A site made largely of loops, with small nonpolar side chains scattered among aspartates, poses an awkward problem: a binder must cover the greasy patches without stranding polar groups away from water. The target here was a quercetin dioxygenase-like cupin family protein from Williamsia, and the binder was a nanobody.

Target sequence: MHIVRSSIDTAKGPKDWFTGDVYIDAVAAAPAPSRVSANLVHFMPGARTHWHRHALSQSVFVTEGVGLCQRRGGPVEVIRPGDRVLFEANEEHWHGAAPTRLMVHLAINEADDDNAAVEWLSPVTDDEYNQA

Starting nanobody: QVQLQESGGGSVQAGGSLKLSCAASGRTYSINAMGWFRQAPGQDREFVATIRINGGTKYADSVKGRFTISRDNAKNTGYLQMNSLKPEDTAVYYCAASRIDGGRSEGFYQYWGQGTQVTVSS

Backbone model:
């Protein structure tokens, strides 16, 4: 049993993955044979991931604020605290905060047999983001 | 809250091998990835390799097949085995650690070592 105390420094999300200001607290990461990682991701208003896809899947559980998400080829959807989103294997998608509200969610990712989890793609443009 | 110390640098003839070590101390349970970057004189610092806590690895194309990154989670130590060394591998090698994940850009890493010199002679 290991307790990770809340006094651990928050990391700023890299610009390789995010548009706008995003802050990340690691929740779970474990050595092999575990393949699960989990992060608490804090999106400032207007901030969002780039388009990305997961080798297996990503589950997102919204804990605070108002979020947006979209799969490639689908509409922008609004997500709220208590909502759960499953992004399927190889499904291109993004998620983030609404324009005037922050959003916080738990993200749970599963790595495949090659320990790969995520392929990051292009940024979500303002035009794509604002169609909501 | 995390300190990184590289060791194992030095001089070697082309075709030779070196093994770099990176010892982490402090709040090491927060390290989700360890990586190596290098900087040759007059060049920008470039990505070499990264290893995630679950064992997943990424390599720069220029070192793939010659370098092997590994980590010992019990010792909080990362390693870079460098084989078939070439003069263009001459650089200062920096260990880096991430609280998030292992990426190819420096922006993924919050903690950095002081660097260790690797020199490969013709």
């Amino acid at each position: 049993m290991h307790i990770v105390r809340s006094s651990i420094d928050t990391a700023k999300g890299p610009k390789d993955w995010f548009t706008g200001d995003v802050y990340i607290d690691a929740v779970a990461a474990a050595p092999a044979p575990s393949r699960v990682s989990a992060n608490l991701v804090h999106f400032m208003p207007g901030a969002r991931t780039h388009w990305h896809r997961h080798a297996l899947s990503q589950s997102v559980f919204v804990t605070e604020g108002v979020g947006l998400c979209q799969r490639r080829g689908g509409p922008v959807e609004v997500i709220r605290p208590g909502d759960r989103v499953l992004f399927e294997a190889n499904e291109e998608h993004w998620h983030g905060a609404a324009p005037t509200r922050l959003m916080v969610h738990l993200a749970i990712n599963e790595a495949d047999d090659d320990n790969a989890a995520v392929e990051w793609l292009s940024p979500v443009t303002d035009d794509e983001y604002n169609q909501a | 809250q995390v300190q990184l110390q590289e060791s194992g640098g030095g001089s070697v003839q082309a075709g030779g091998s070196l093994k770099l070590s990176c010892a982490a101390s402090g709040r090491t349970y927060s390290i989700n990835a360890m990586g190596w970057f290098r900087q040759a004189p007059g060049q920008d610092r470039e990505f070499v390799a990264t290893i995630r806590i679950n064992g997943g690895t990424k390599y720069a194309d220029s070192v793939k097949g010659r370098f092997t990154i590994s980590r010992d989670n019990a010792k909080n130590t990362g390693y870079l085995q460098m084989n078939s060394l070439k003069p263009e591998d001459t650089a200062v090698y920096y260990c880096a650690a991430s609280r998030i994940d292992g990426g190819r850009s420096e922006g993924f890493y919050q903690y950095w070592g002081q660097g260790t010199q690797v020199t490969v002679s013709s």

Nothing was measured; every structure and outcome was computed. Residues are numbered sequentially along each chain, not by an antibody scheme. Each design was made from the current lead, initially the starting nanobody.

## Design 1

Changing nanobody asparagine 32 to lysine, isoleucine 53 to valine, serine 105 to leucine and phenylalanine 108 to proline was predicted to be very harmful. In CDR3, Ser105 had hydrogen-bonded to target Asp16, while Phe108 lay against target Pro14, Asp16 and Trp17. Losing both hydroxyl and aromatic ring plausibly hurt, but no reliable pose emerged to show how.

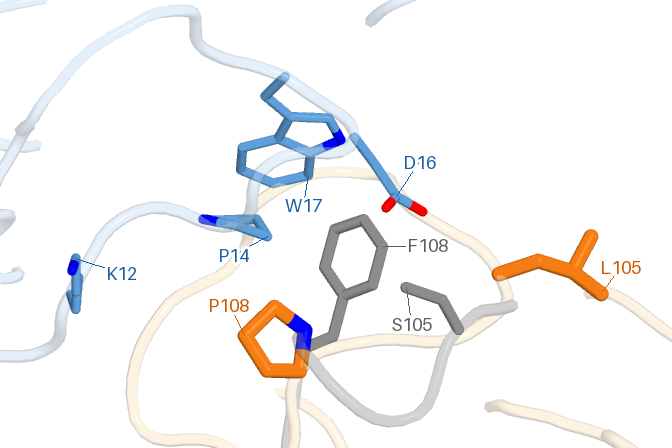
Phenylalanine 108 to proline and serine 105 to leucine, overlaid on the earlier pose, with old side chains gray, new ones orange, and target Pro14, Asp16 and Trp17 blue. Dashes in these pictures mark polar contacts in a single prediction; some don't hold up in repeat predictions, and the text doesn't count them.

## Design 2

Arginine 52 to phenylalanine, asparagine 54 to leucine, aspartate 101 to glutamine and glycine 107 to aspartate were together expected to reduce affinity sharply. The binding mode became uncertain. Arg52 in CDR2 had hydrogen-bonded to the backbone of target Asn115, something a phenyl ring cannot do.

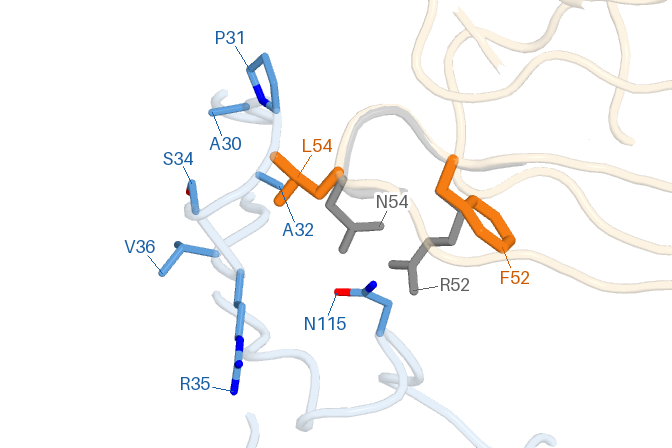
Asparagine 54 to leucine and arginine 52 to phenylalanine, overlaid on the earlier pose near target Ser34 and Asn115.

## Design 3

Pairing asparagine 32 to arginine with isoleucine 53 to valine was predicted to be harmful. Asn32 in CDR1 had grazed target Ala26 and Ala29, and Ile53 had covered target Ala29, Ala30 and Pro31. A bulky cation and a shortened hydrophobe may suit this nonpolar patch poorly, though the new pose was unreliable.

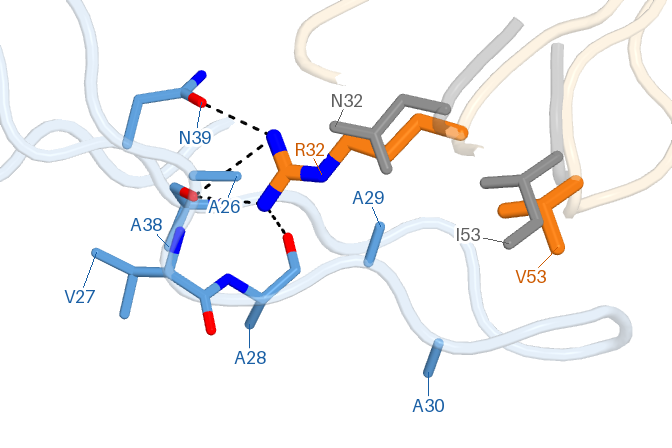
Asparagine 32 to arginine and isoleucine 53 to valine, beside target Ala26, Ala29 and Ala30.

## Design 4

Reduced affinity was expected from tyrosine 29 to phenylalanine, isoleucine 53 to valine, asparagine 54 to aspartate and arginine 99 to leucine. All four original residues had touched the target, including Tyr29 at target Val4 and Arg99 through a hydrogen bond to the backbone of target Asp9. Without a trustworthy pose, the cause stayed open.

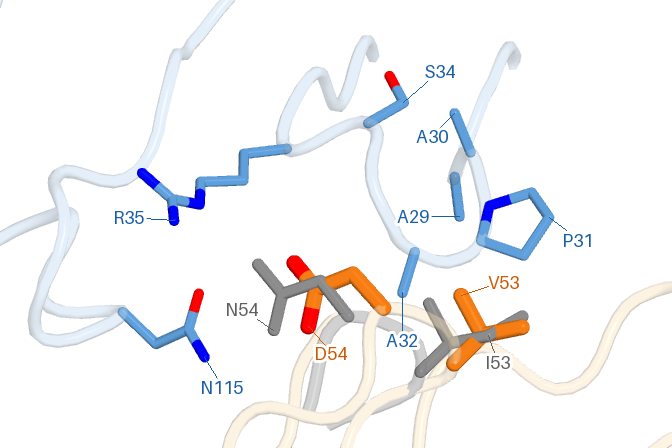
Asparagine 54 to aspartate and isoleucine 53 to valine, near target Ala29, Pro31 and Asn115.

## Design 5

Asparagine 54 to glutamate with glycine 55 to tyrosine was predicted to be severely harmful. Asn54 had rested against target Asn115, which Gly55 only brushed. The variant could not be placed confidently; added charge or bulk may have disturbed this part of CDR2.

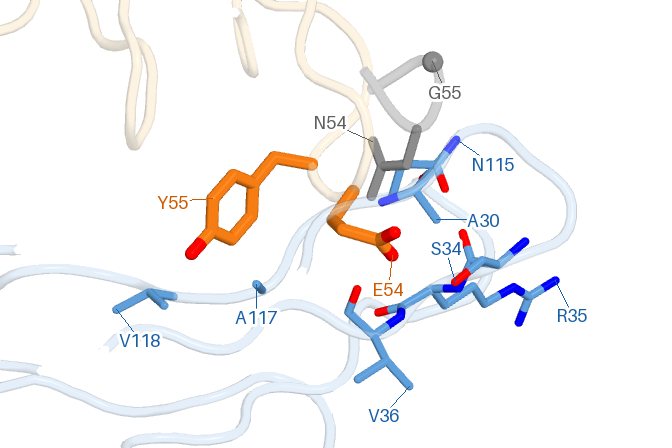
Asparagine 54 to glutamate and glycine 55 to tyrosine, superposed on the earlier pose near target Arg35 and Asn115.

## Design 6

Changing arginine 99 to histidine and isoleucine 100 to glutamine was expected to reduce affinity greatly. These CDR3 neighbors had engaged target Asp9 and the strand residue Ile24, respectively. An amide probably made a poor partner for Ile24, although no dependable arrangement was found.

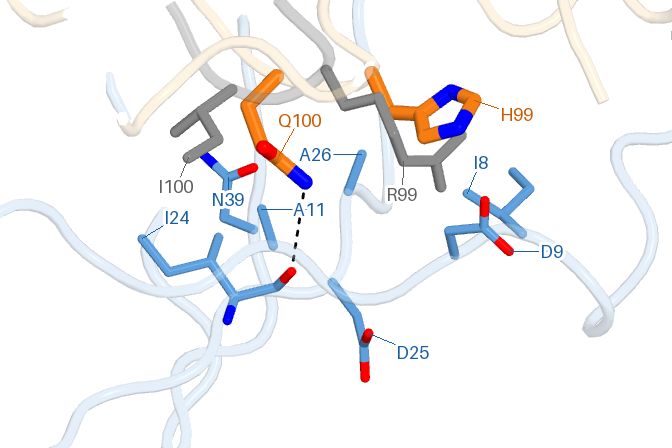
Isoleucine 100 to glutamine and arginine 99 to histidine, with target Asp9, Ala11 and Ile24.

## Design 7

Isoleucine 53 to valine plus asparagine 54 to aspartate was predicted to be very harmful. The pair trimmed the side chain covering target Ala29 through Pro31 and put a charge where the nanobody had met target Asn115, leaving no convincing pose. Why design 4, which included both, suffered less was unexplained.

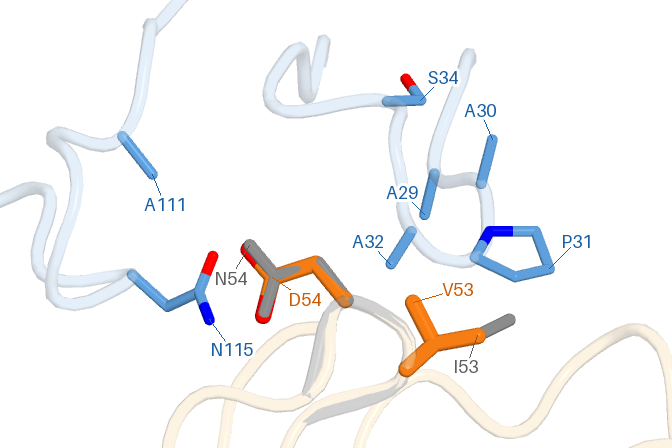
Asparagine 54 to aspartate and isoleucine 53 to valine, overlaid on the earlier pose near target Pro31 and Asn115.

## Design 8

Arginine 27 to glutamate and asparagine 32 to leucine were predicted to be harmless, with no real gain. Glu27 gave up a faint touch on target Ser7 and Ile8, while Leu32 settled against target Ala29. These small CDR1 changes may have mattered little or cancelled, and neither was kept.

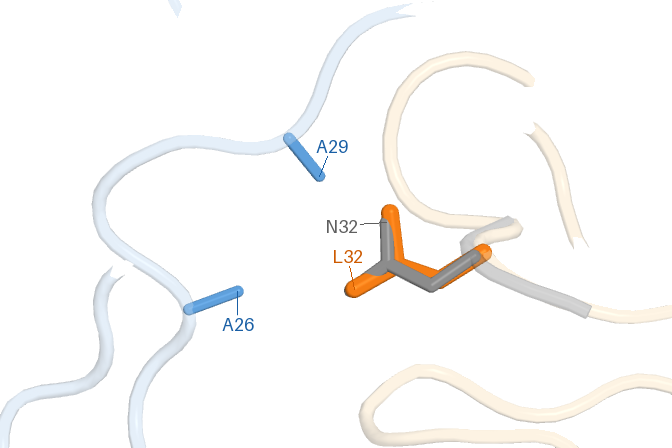
Asparagine 32 to leucine, beside target Ala26 and Ala29.

## Design 9

Asparagine 54 to arginine, arginine 99 to isoleucine, serine 105 to threonine and phenylalanine 108 to histidine were expected to enhance affinity, and this became the current lead.

His108 preserved the packing on target Pro14, Asp16 and Trp17 and added a hydrogen bond to Asp16, which Thr105 now only skimmed. Imidazole offers both a flat face and a donor, a sensible match for that patch. Ile99 traded arginine's backbone hydrogen bond for packing across target Asp9 and Ala11, while nanobody Tyr111 gained packing and a hydrogen bond with Asp9. Arg54 bonded to the backbone of target Ser34 and lay against target Ala111 and Arg35, despite the latter's like charge. No single substitution could be credited.

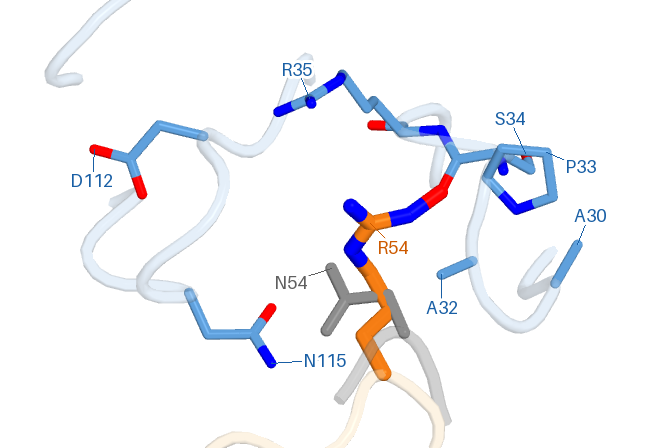
Asparagine 54 to arginine, near target Ser34, Arg35 and Asn115.

## Design 10

A steep reduction in affinity was expected from arginine 54 to isoleucine with histidine 108 to tyrosine. Isoleucine's side chain could not bond to target Ser34, and the longer tyrosine might not reproduce histidine's geometry at target Asp16. The complex was too uncertain to check this.

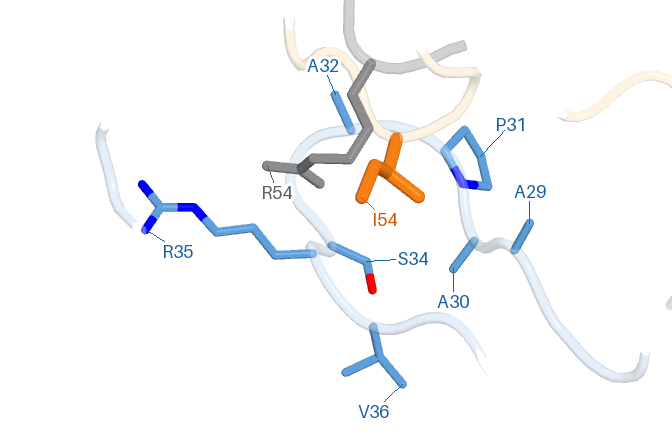
Arginine 54 to isoleucine, beside target Pro31, Ser34 and Arg35.

## Design 11

Arginine 54 to isoleucine with histidine 108 to phenylalanine was predicted to be very harmful. Both side chains lost their hydrogen-bonding groups, and no credible pose remained. Since the starting nanobody had accommodated Phe108, suspicion fell on Ile54, though it was never tested alone.

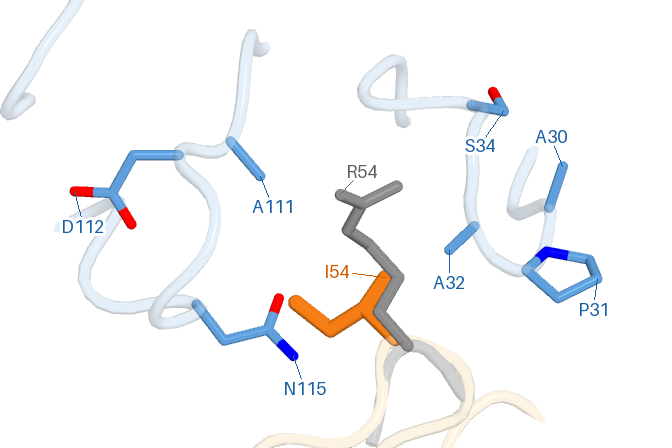
Arginine 54 to isoleucine, superposed on the earlier pose near target Ser34, Ala111 and Asn115.

## Design 12

Aspartate 101 to isoleucine and histidine 108 to leucine were expected to reduce affinity drastically. Both original residues had leaned on target Trp17, and leucine offered neither a ring nor a donor for target Asp16. The nanobody's placement was unresolved, but hydrophobicity alone seemed insufficient here.

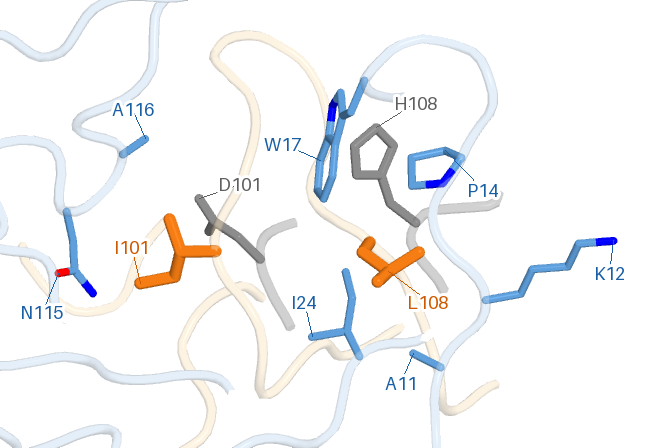
Histidine 108 to leucine and aspartate 101 to isoleucine, around target Pro14 and Trp17.

## Design 13

Serine 30 to threonine and arginine 54 back to asparagine were predicted to be helpful, and both entered the current lead. Thr30 reached target Ile8, where serine had made no lasting contact. Asn54 surrendered the bond to target Ser34 and touched its surroundings only lightly, while nanobody Tyr111 lost its packing on target Asp9. The extra methyl at position 30, relief of repulsion from target Arg35, or both may have outweighed those losses.

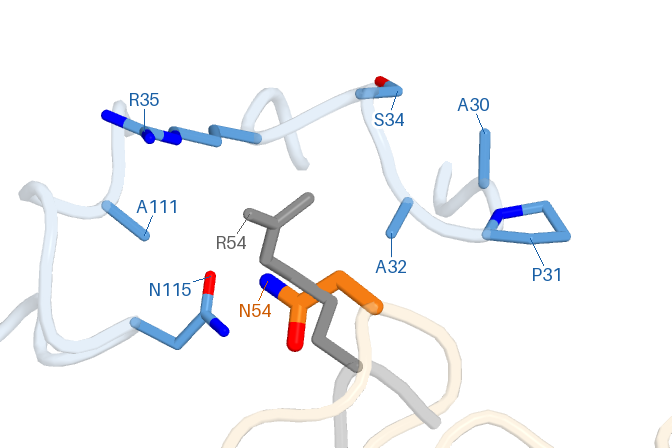
Arginine 54 to asparagine, near target Ser34, Arg35 and Asn115.

## Design 14

Enhanced affinity was expected from threonine 28 to asparagine with glycine 107 to serine, making this the current lead. Thr28 had lacked a stable partner; Asn28 nestled against target Val4 and Arg5 and hydrogen-bonded to the Arg5 backbone and to target Ser7. An amide, both donor and acceptor, suits such a loop. It apparently took over from its CDR1 neighbors, as Arg27 lost its bonds to Ser7 and Tyr29 left Val4. Ser107 merely grazed target Pro14 and Asp16, but its contribution could not be separated.

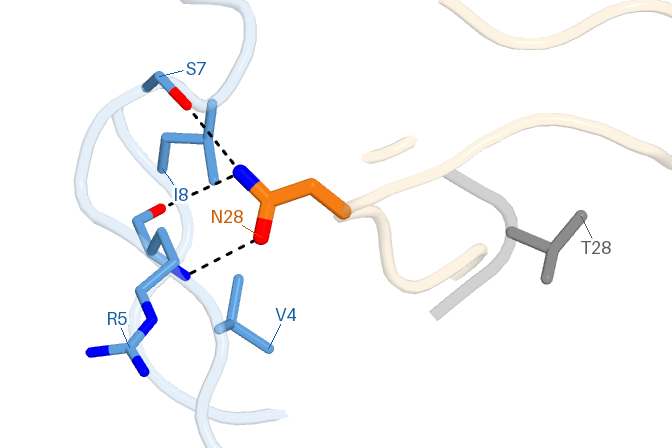
Threonine 28 to asparagine, with the old binder laid onto the new pose beside target Val4, Arg5 and Ser7.

## Design 15

Isoleucine 53 to valine with tyrosine 111 to isoleucine was predicted to be highly harmful. Val53 held target Ala29 and Pro31 but lost Ala30. Ile111 forfeited the hydrogen bond to target Asp9, and nanobody Ile99 also slipped off that residue. New packing between nanobody Asn32 and target Ala29 apparently could not compensate.

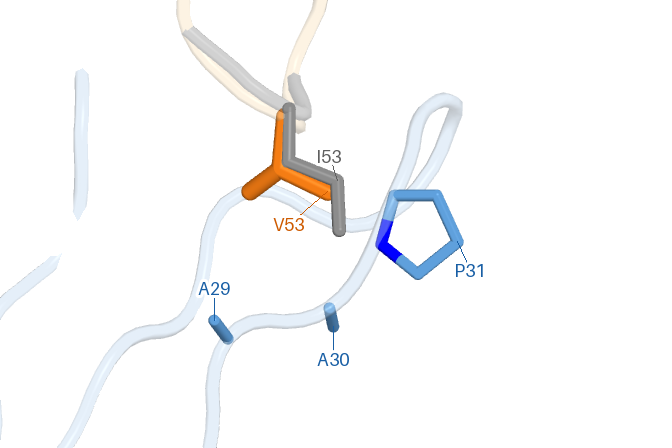
Isoleucine 53 to valine, against target Ala29, Ala30 and Pro31.

## Design 16

Changing arginine 52 to threonine and glycine 55 to alanine was expected to reduce affinity. Threonine, probably too short, lost arginine's bond to the backbone of target Asn115. Nanobody Asn54 also stopped packing there, and Ala55 remained marginal. Nanobody Ile100 and Asp101 gained contacts with target Pro14 and Trp17, respectively, seemingly too little in return.

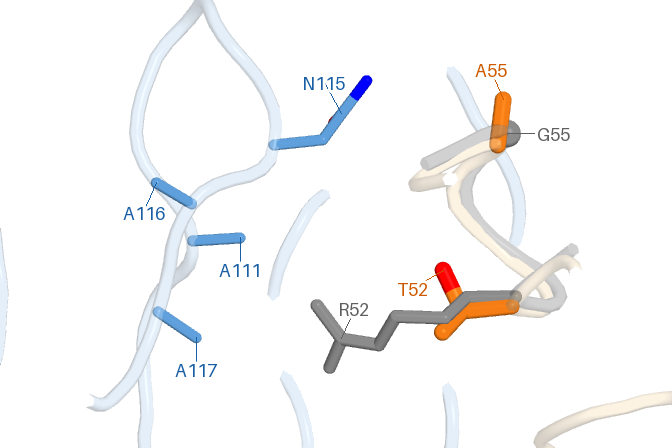
Arginine 52 to threonine and glycine 55 to alanine, near target Ala111 and Asn115.

## What the predictions favored

Design 14 was the best overall, carrying Asn28, Thr30, Ile99, Thr105, Ser107 and His108. Together these were expected to enhance affinity greatly over the start, although confidence in the modelled interface was only moderate.

Final nanobody: QVQLQESGGGSVQAGGSLKLSCAASGRNYTINAMGWFRQAPGQDREFVATIRINGGTKYADSVKGRFTISRDNAKNTGYLQMNSLKPEDTAVYYCAASIIDGGRTESHYQYWGQGTQVTVSS

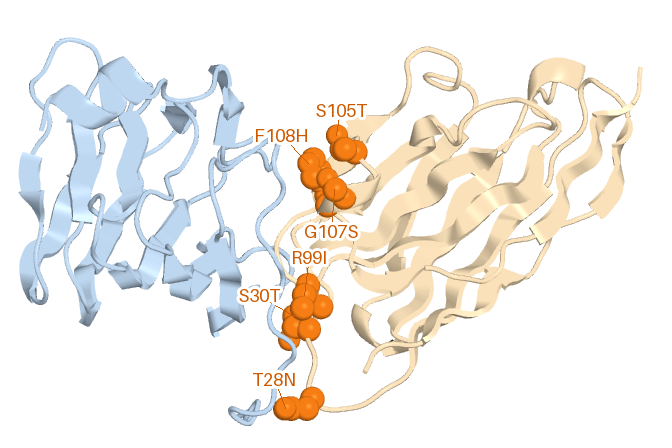
The whole final complex, with the target pale blue, the binder pale orange, and side chains that differ from the start as orange spheres.

Because substitutions always came in groups, preferences at single positions remained inferences. The predictions favored an amide at nanobody position 28 for target Arg5 and Ser7, a long donor at 52 for the backbone of target Asn115, and a small neutral amide at 54. Isoleucines supplied the nonpolar packing: 53 on target Ala29 through Pro31, 99 on target Asp9 and Ala11, and 100 on target Ala11 and Ile24. The target's aspartates were met by hydrogen-bonding groups, with nanobody Tyr111 at Asp9, and Thr105 and His108 at Asp16 in the final model. The histidine ring also covered target Pro14 and Trp17.

The predictions disfavored designs that shortened Ile53, made position 54 acidic or aliphatic, made 100 polar, removed the ring at 108, or gave up the hydrogen bonds at 52 and 111.